# Reading a nanobody interface, substitution by substitution

The starting design is a nanobody (VHH) that lays its CDR3 loop against an anti-sigma factor antagonist from Cyanophyceae.

Target sequence: MELLILTPATQESYGQPPTTITLPMTRLDSTQVTGFKQQYEAQVAGQACHLGIDLSRVEFLDSAGLGALVACHKHVRALGGQMGLIAPRNVILRLLQMTSLDKVLMVYASSEDFANNVGT

Starting design: QVQLQESGGGLVQAGGSLRLSCAASGGISSLNVVAWFRQAPGKAREFAAGIRLSGGRTDYEDSVKGRFTISRDNAKNTMYLQMNSLKPEDTAVYYCAATTIRIASRLDREDYFHYWGKGTQVTVSS

The two are predicted to dock like this:
């Protein structure tokens, strides 16, 4: 699965600039989570960075998909960065509310907004 | 569950002022943003003003900037909208809205907000 990567020009706190992974699928479920994990692990490459996950095309998450986002958050934080969700659709926002993950996962309107505001 | 109740609406002449209140109750410790939206007759509901509860940073729609001021009283769990220099175009139902989502970007997307009051009518006569 190919992912689009957008890297903002500005960096203040870390060795790598903030990076965005755009998810191409409409469903992040048990069939997709292994590939997603392999890609975000490869993207961060064991180094501290801020990582945005663009959810603009995603229409559905099941428990495996939610678990994968939490695992991504933990992985990035263990390396000293922060993870953010970019442009989630309303159904995904409501799911975050219902699961209380909205207290953990920060939401941004765009990759540019993420790059300019993450860490602040 | 979070509950929001607006008050302070009414009839006012153009050039006048009103202060709206939004009292929050329930699981309010989880809220991150509170905002006012408004809906004029026959129009879509639109953002007016919002405040982030951590740090107090505010956003305003351009048409109300300089005339409206959003504020809060943490001790009373109440958000206020001070509306000055009111115009007939400000006539609308004003809704208090809140979310538990952490938002670093602008607050003006209606779909960010999951809790809504029933609204309070503001009518500005010419």
């Amino acid at each position: 699965m190919e992912l689009l990567i957008l890297t903002p020009a500005t960096q203040e706190s870390y060795g790598q600039p903030p990076t965005t992974i755009t998810l191409p699928m409409t469903r992040l479920d048990s069939t997709q989570v292994t590939g997603f994990k392999q890609q975000y692990e490869a993207q961060v490459a064991g180094q501290a960075c801020h990582l945005g996950i663009d959810l603009s095309r995603v229409e559905f998450l099941d428990s495996a998909g939610l678990g994968a986002l939490v695992a991504c958050h933990k992985h990035v934080r263990a390396l000293g960065g922060q993870m953010g969700l970019i442009a989630p659709r309303n159904v995904i926002l409501r799911l975050l509310q219902m699961t209380s993950l909205d207290k953990v996962l920060m939401v941004y309107a765009s990759s540019e907004d993420f790059a300019n505001n993450v860490g602040t | 569950q979070v509950q929001l109740q607006e008050s302070g609406g009414g009839l006012v002449q153009a050039g006048g002022s009103l202060r709206l209140s939004c009292a929050a109750s329930g699981g309010i410790s989880s809220l991150n943003v509170v905002a006012w939206f408004r809906q004029a007759p026959g129009k879509a509901r639109e953002f007016a003003a919002g405040i982030r509860l951590s740090g107090g940073r505010t956003d305003y729609e351009d048409s109300v900037k300089g005339r409206f001021t959003i504020s809060r009283d943490n001790a009373k769990n109440t958000m206020y909208l001070q509306m000055n220099s009111l115009k007939p175009e400000d006539t609308a139902v004003y809704y208090c809205a809140a979310t538990t989502i952490r938002i670093a970007s602008r607050l003006d997307r209606e779909d960010y907000f999951h809790y809504w009051g029933k609204g309070t009518q503001v009518t500005v006569s010419s």

All structures and binding changes here come from computation, and none has been observed in an experiment. Residues are numbered sequentially along each chain, not by an antibody scheme.

The binder's R102 and A104 lie along a target strand formed by M106, V107 and Y108, with the binder's S105 at its far end. Nearby, the binder's I101 and Y112 rest on target L93 and V107, while its H114 and Y115 hydrogen-bond to Q97 on a target helix. Each step alters the parent, meaning the best design so far.

## The helix face and the neighbouring strand

Problem 1. What follows from H to N at position 114 in the binder's CDR3?

Solution. The substitution is predicted to boost binding, and N114 joins the parent. Histidine both leans on target Q97 and hydrogen-bonds to it, whereas the smaller amide keeps only the bond. New hydrogen bonds link binder T99 to target Q97 and the backbone of binder D111 to target R94, so the benefit may come from how the surrounding loop settles.

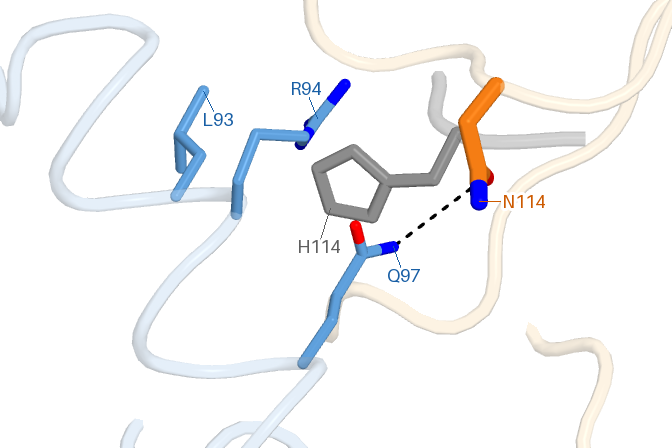
H to N at position 114 near target L93, R94 and Q97, with the old side chain gray, the new one orange and target residues blue. The close-ups each come from a single predicted structure, whose polar contacts are dashed; the text counts only contacts that most of the models share.

Problem 2. How does R to N at position 102 fare?

Solution. It ranks far lower and is dropped. Arginine lies against target K103 and M106 and hydrogen-bonds to the K103 backbone, while its own backbone pairs with target V107. The variant cannot be placed reliably, so it is only an inference that asparagine lacks the necessary reach.

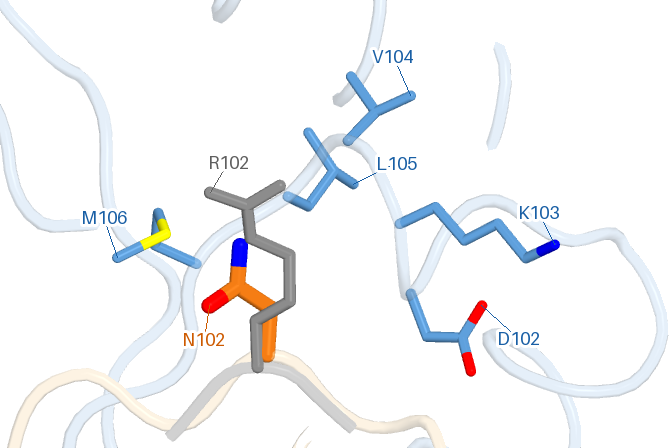
R to N at position 102, beside target D102 through M106.

Problem 3. What does A to Q at position 104 do?

Solution. The design ranks higher and becomes the parent. Both residues touch target M106 and Y108 and share a backbone hydrogen bond with target V107. The longer glutamine might cover the strand more fully, but the unchanged contacts do not explain the gain.

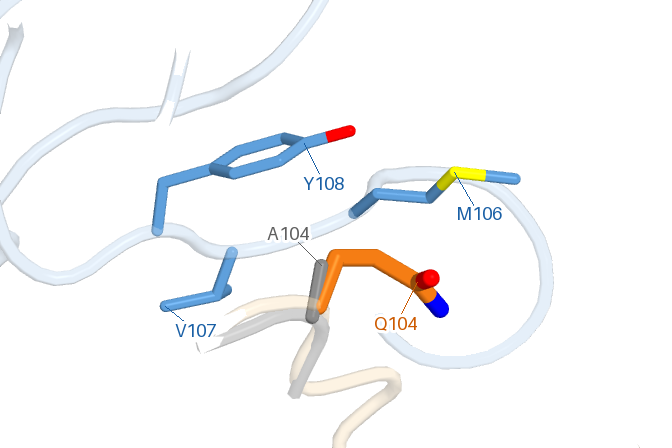
A to Q at position 104, beside target M106, V107 and Y108.

Problem 4. What comes of combining R to N at position 102, D to E at position 111 and Y to W at position 112?

Solution. The combination is predicted to diminish binding greatly, so the parent stays. Binder N102 keeps target M106 and V107 and adds a backbone bond to target D102, but loses K103. Binder E111 gives up target N90, while W112 extends from target L93 onto V107 and A109. Given step 2, losing arginine is a plausible cause, although this step does not isolate it.

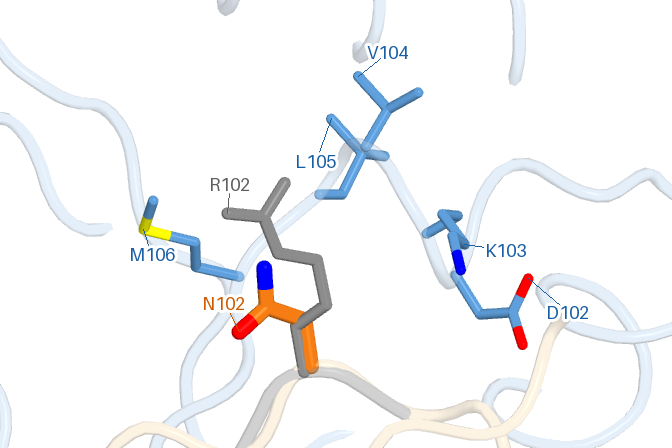
R to N at position 102, with target D102 through M106.

Problem 5. How do R to G at position 102, S to N at position 105 and N to L at position 114 act together?

Solution. They rank far lower and are discarded, with no dependable structure to inspect. In the parent, these side chains hydrogen-bond to the target's K103 backbone, A109 backbone and Q97, respectively. Glycine and leucine cannot make side-chain hydrogen bonds, but each substitution's share of the loss is unknown.

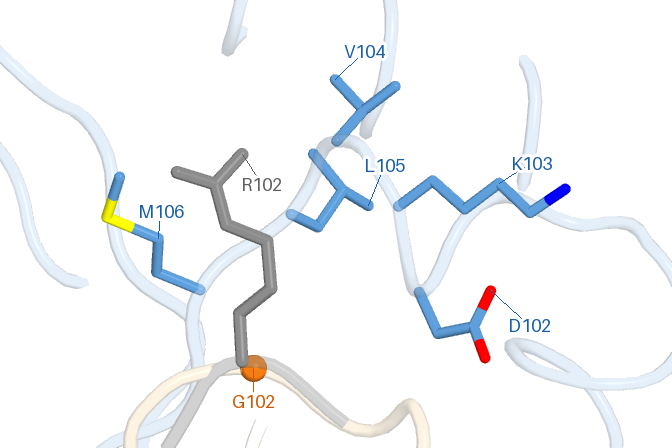
R to G at position 102, overlaid on the parent's pose near target D102 through M106.

Problem 6. What is the effect of R to V at position 102?

Solution. Predicted binding diminishes sharply, and arginine stays. Valine keeps target M106 and V107, loses K103 and picks up Y108, A109 and N117 as the binder shifts. Binder T99 loses its bond to target Q97, and binder Q104 leaves target M106. A short, nonpolar side chain seems unable to hold the loop where arginine does.

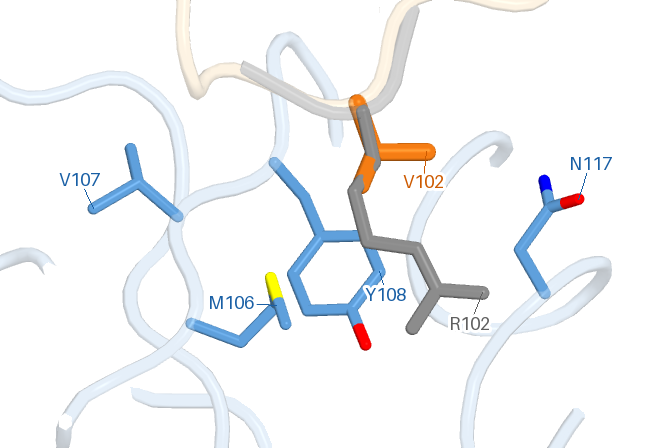
R to V at position 102, with the parent overlaid on the new pose near target M106, V107, Y108 and N117.

## The hydrophobic surface from target L93 to Y108

Problem 7. How does Y to W at position 112 fare alone?

Solution. It ranks far below the parent and is not kept. Tyrosine rests on target L93, whereas tryptophan meets target A109 instead. Binder R109 also loses its bond to the backbone of target P88, and binder D111 no longer nestles against target N90. In these surroundings, the larger ring appears to disturb its neighbours.

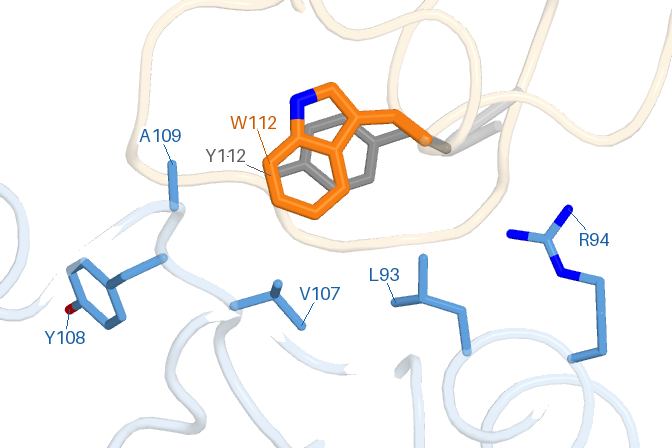
Y to W at position 112, among target L93, R94, V107, Y108 and A109.

Problem 8. What happens with Q to T at position 104?

Solution. This is predicted to diminish binding severely, so glutamine remains. The parent's Q104 lies on target M106 and Y108 and pairs with the V107 backbone, but the variant's placement is uncertain. Since both alanine and glutamine fit, threonine's branching next to the backbone is a likelier obstacle than its size.

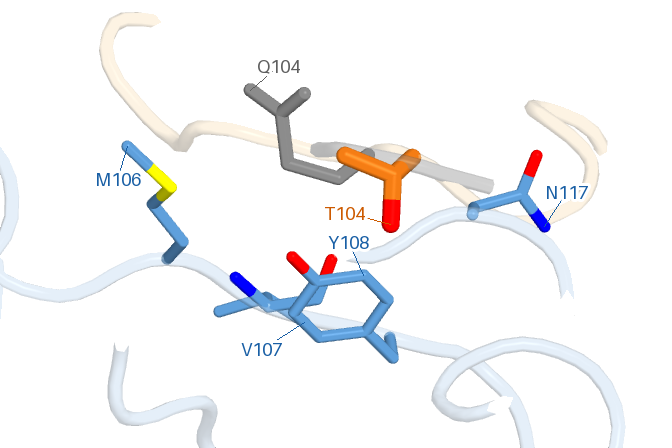
Q to T at position 104, overlaid on the parent's pose near target M106, V107, Y108 and N117.

Problem 9. What results from I to L at position 101, D to E at position 111 and Y to W at position 112?

Solution. The trio is predicted to boost binding, and all three enter the parent. Binder L101 keeps target L93 and Q97 but releases V107, while W112 spans target L93, V107 and A109. Binder E111 trades a hydrogen bond with target N90 for contact with L93. Binder I103, Q104 and S105 also gain contacts with target V107, N117 and A109, respectively.

The same tryptophan ranks far lower alone, so its fit probably depends on its neighbours. Its broad contact appears here and in step 4, both times alongside E111, but no single substitution can claim the gain.

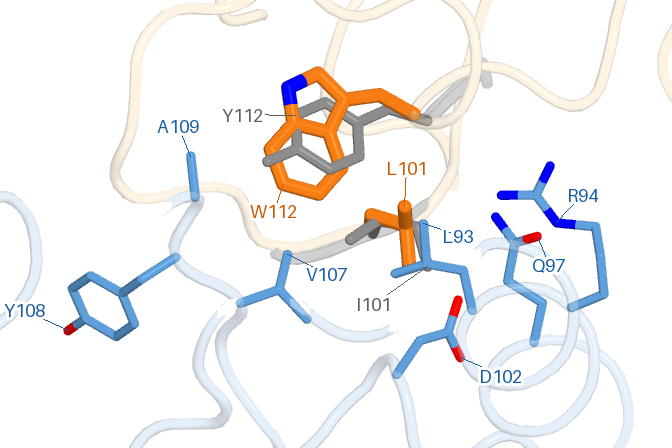
Y to W at position 112 and I to L at position 101, near target L93, Q97, V107 and A109.

## CDR1 and the CDR3 contacts along strand and helix

Problem 10. How does the design respond to S to R at position 30, R to F at position 102 and Q to F at position 104?

Solution. It ranks much lower, leaving the parent unchanged. In CDR1, S30 only grazes target K103; R30 forms a salt bridge with target D102 but brings its positive charge close to that lysine. Binder F102 still touches target K103 yet loses the bond to its backbone, and F104 keeps glutamine's contacts. Both repulsion and the missing bond may contribute.

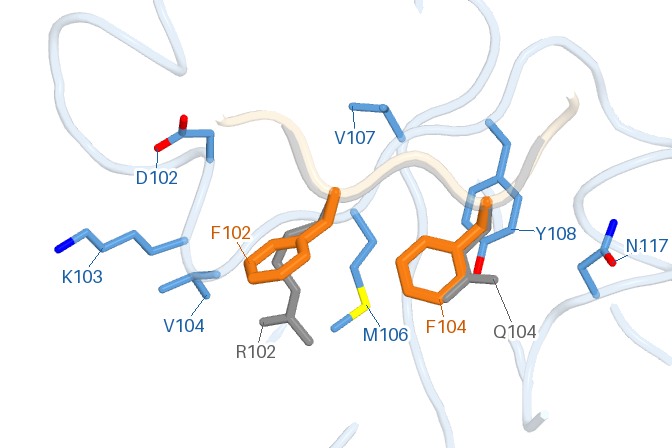
R to F at position 102 and Q to F at position 104, near target K103, M106, V107 and Y108.

Problem 11. What does F to D at position 113 do?

Solution. It is predicted to diminish binding greatly and is set aside. Phenylalanine makes only glancing contact with target R94, too little to explain the loss, and the variant has no trustworthy placement. The ring may support the shape of CDR3 in a way that a small, charged residue cannot.

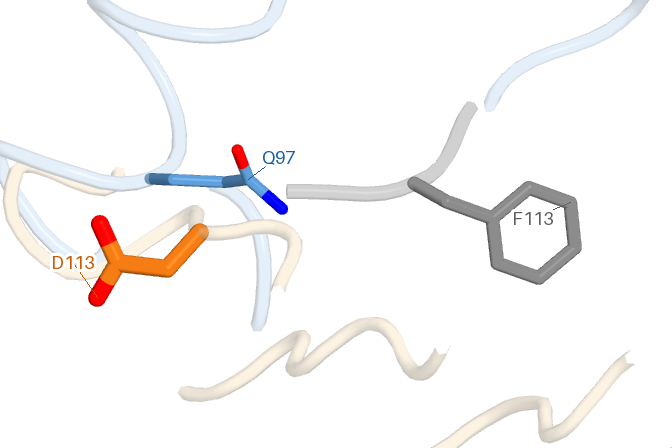
F to D at position 113, overlaid on the parent's pose near target Q97.

Problem 12. Where does S to D at position 30 rank?

Solution. It ranks about level with the parent, which keeps serine. A faint contact with target K103 becomes a salt bridge. At the interface's edge, the attraction may only repay the cost of taking water away from the charges.

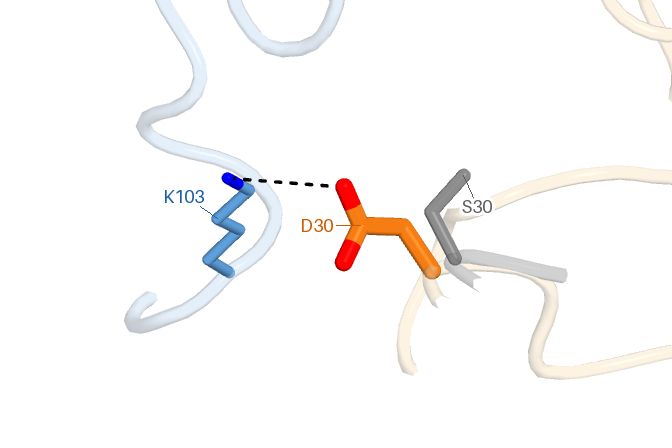
S to D at position 30, beside target K103.

Problem 13. What follows from S to T at position 105?

Solution. Predicted binding diminishes steeply, so serine stays. Serine fits against target Y108, A109 and D113, hydrogen-bonding to D113 and the A109 backbone. Threonine keeps Y108 and D113 but loses A109, and binder Q104 loses its backbone bond to target N117. The extra methyl group probably crowds a snug site.

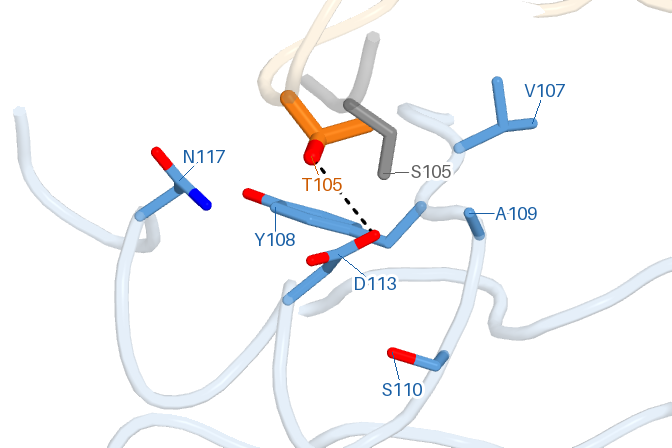
S to T at position 105, near target Y108, A109, D113 and N117.

Problem 14. How do R to N at position 102, E to D at position 111 and N to S at position 114 fare together?

Solution. They rank lower and are not carried forward. Each side chain shortens and sheds contacts: N102 loses target K103, D111 loses target N90 and L93, and S114 keeps the hydrogen bond to target Q97 without lying against it or R94. Thinner packing may explain the drop, though the three effects cannot be separated.

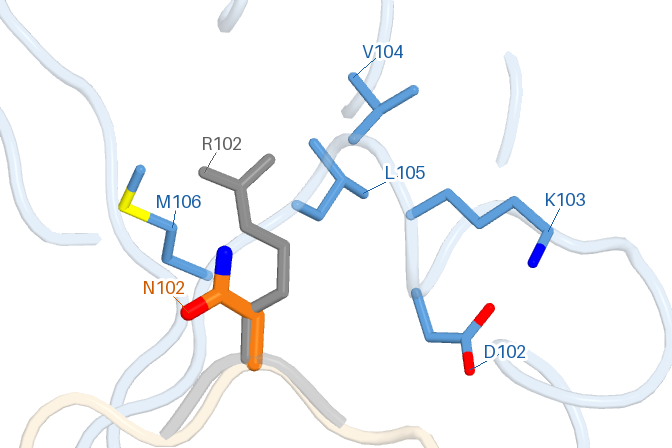
R to N at position 102, alongside target D102 through M106.

Problem 15. What comes of R to S at position 102, E to K at position 111 and N to D at position 114?

Solution. The set ranks far lower, and the parent stands. Binder S102 bonds to the backbone of target D102 instead of K103. Binder K111 leaves target N90, L93 and R94 for the P88 backbone, and D114 retains only the bond to target Q97. The new hydrogen bonds apparently do not make up for the lost contacts.

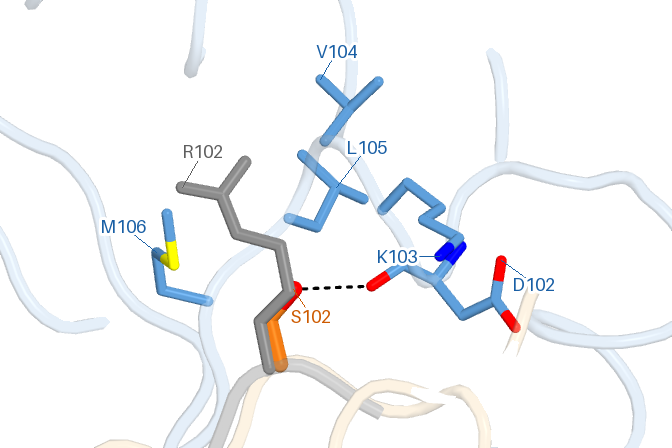
R to S at position 102, beside target D102 through M106.

Problem 16. What is the joint effect of S to I at position 105, W to F at position 112 and F to G at position 113?

Solution. They are predicted to diminish binding heavily and are dropped. No reliable structure emerges. Isoleucine lacks the hydroxyl that bonds to target A109 and D113, phenylalanine offers less surface to target L93, V107 and A109, and glycine may loosen the loop. Any of these could matter.

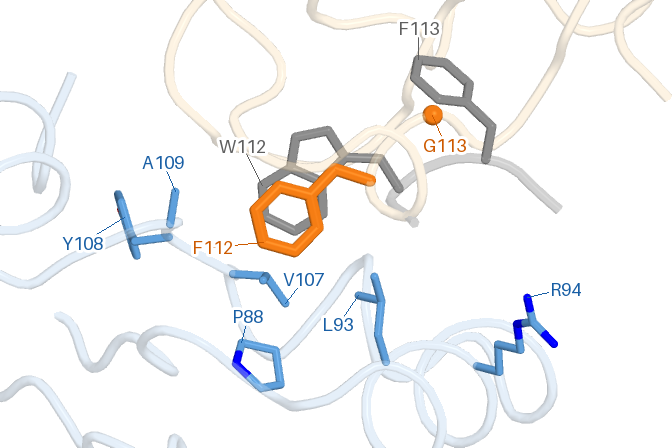
W to F at position 112 and F to G at position 113, overlaid on the parent's pose near target L93, R94, V107 and A109.

Problem 17. How does S to A at position 30 fare?

Solution. Predicted binding is essentially unchanged, and the parent is retained. Serine's light touch on target K103 gives way to no lasting contact. Together with step 12, this suggests that contact here contributes little.

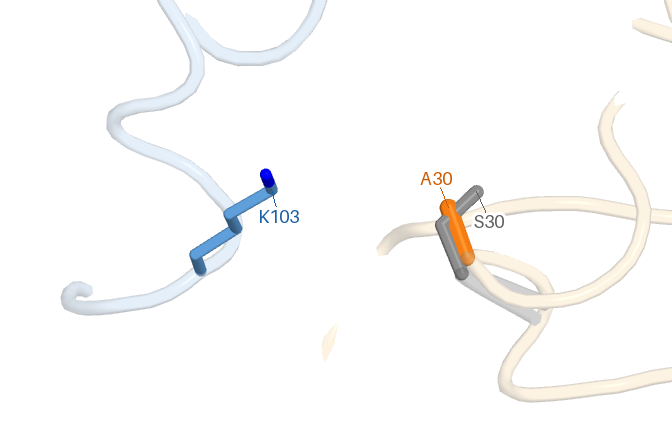
S to A at position 30, beside target K103.

## The whole interface

The best design comes from step 9 and ranks far higher than the start, with a confidently predicted interface. It carries I to L at position 101, A to Q at position 104, D to E at position 111, Y to W at position 112 and H to N at position 114.

Final design: QVQLQESGGGLVQAGGSLRLSCAASGGISSLNVVAWFRQAPGKAREFAAGIRLSGGRTDYEDSVKGRFTISRDNAKNTMYLQMNSLKPEDTAVYYCAATTLRIQSRLDREEWFNYWGKGTQVTVSS

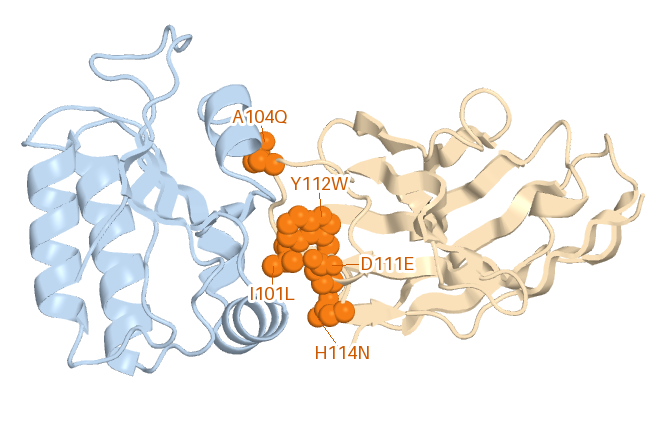
The final complex, with the target pale blue, the binder pale orange and side chains that differ from the start as orange spheres.

The predictions favor a CDR3 that pairs its backbone with target V107 and holds the strand with three side chains: arginine at position 102 to reach the target K103 backbone, glutamine at 104 over target M106 and Y108, and a small serine at 105 bonding to target A109 and D113. Around target L93, they favor binder L101, E111 and W112 as a set. At target Q97, they favor a compact amide at position 114, alongside hydrogen bonds from binder T99 and T100.

They argue against replacing binder R102, placing branched threonine at 104 or 105, exchanging the ring at 113 for aspartate, or introducing W112 alone. A salt bridge from position 30 brings no predicted gain, which points to the fit of CDR3 along strand and helix as what matters most.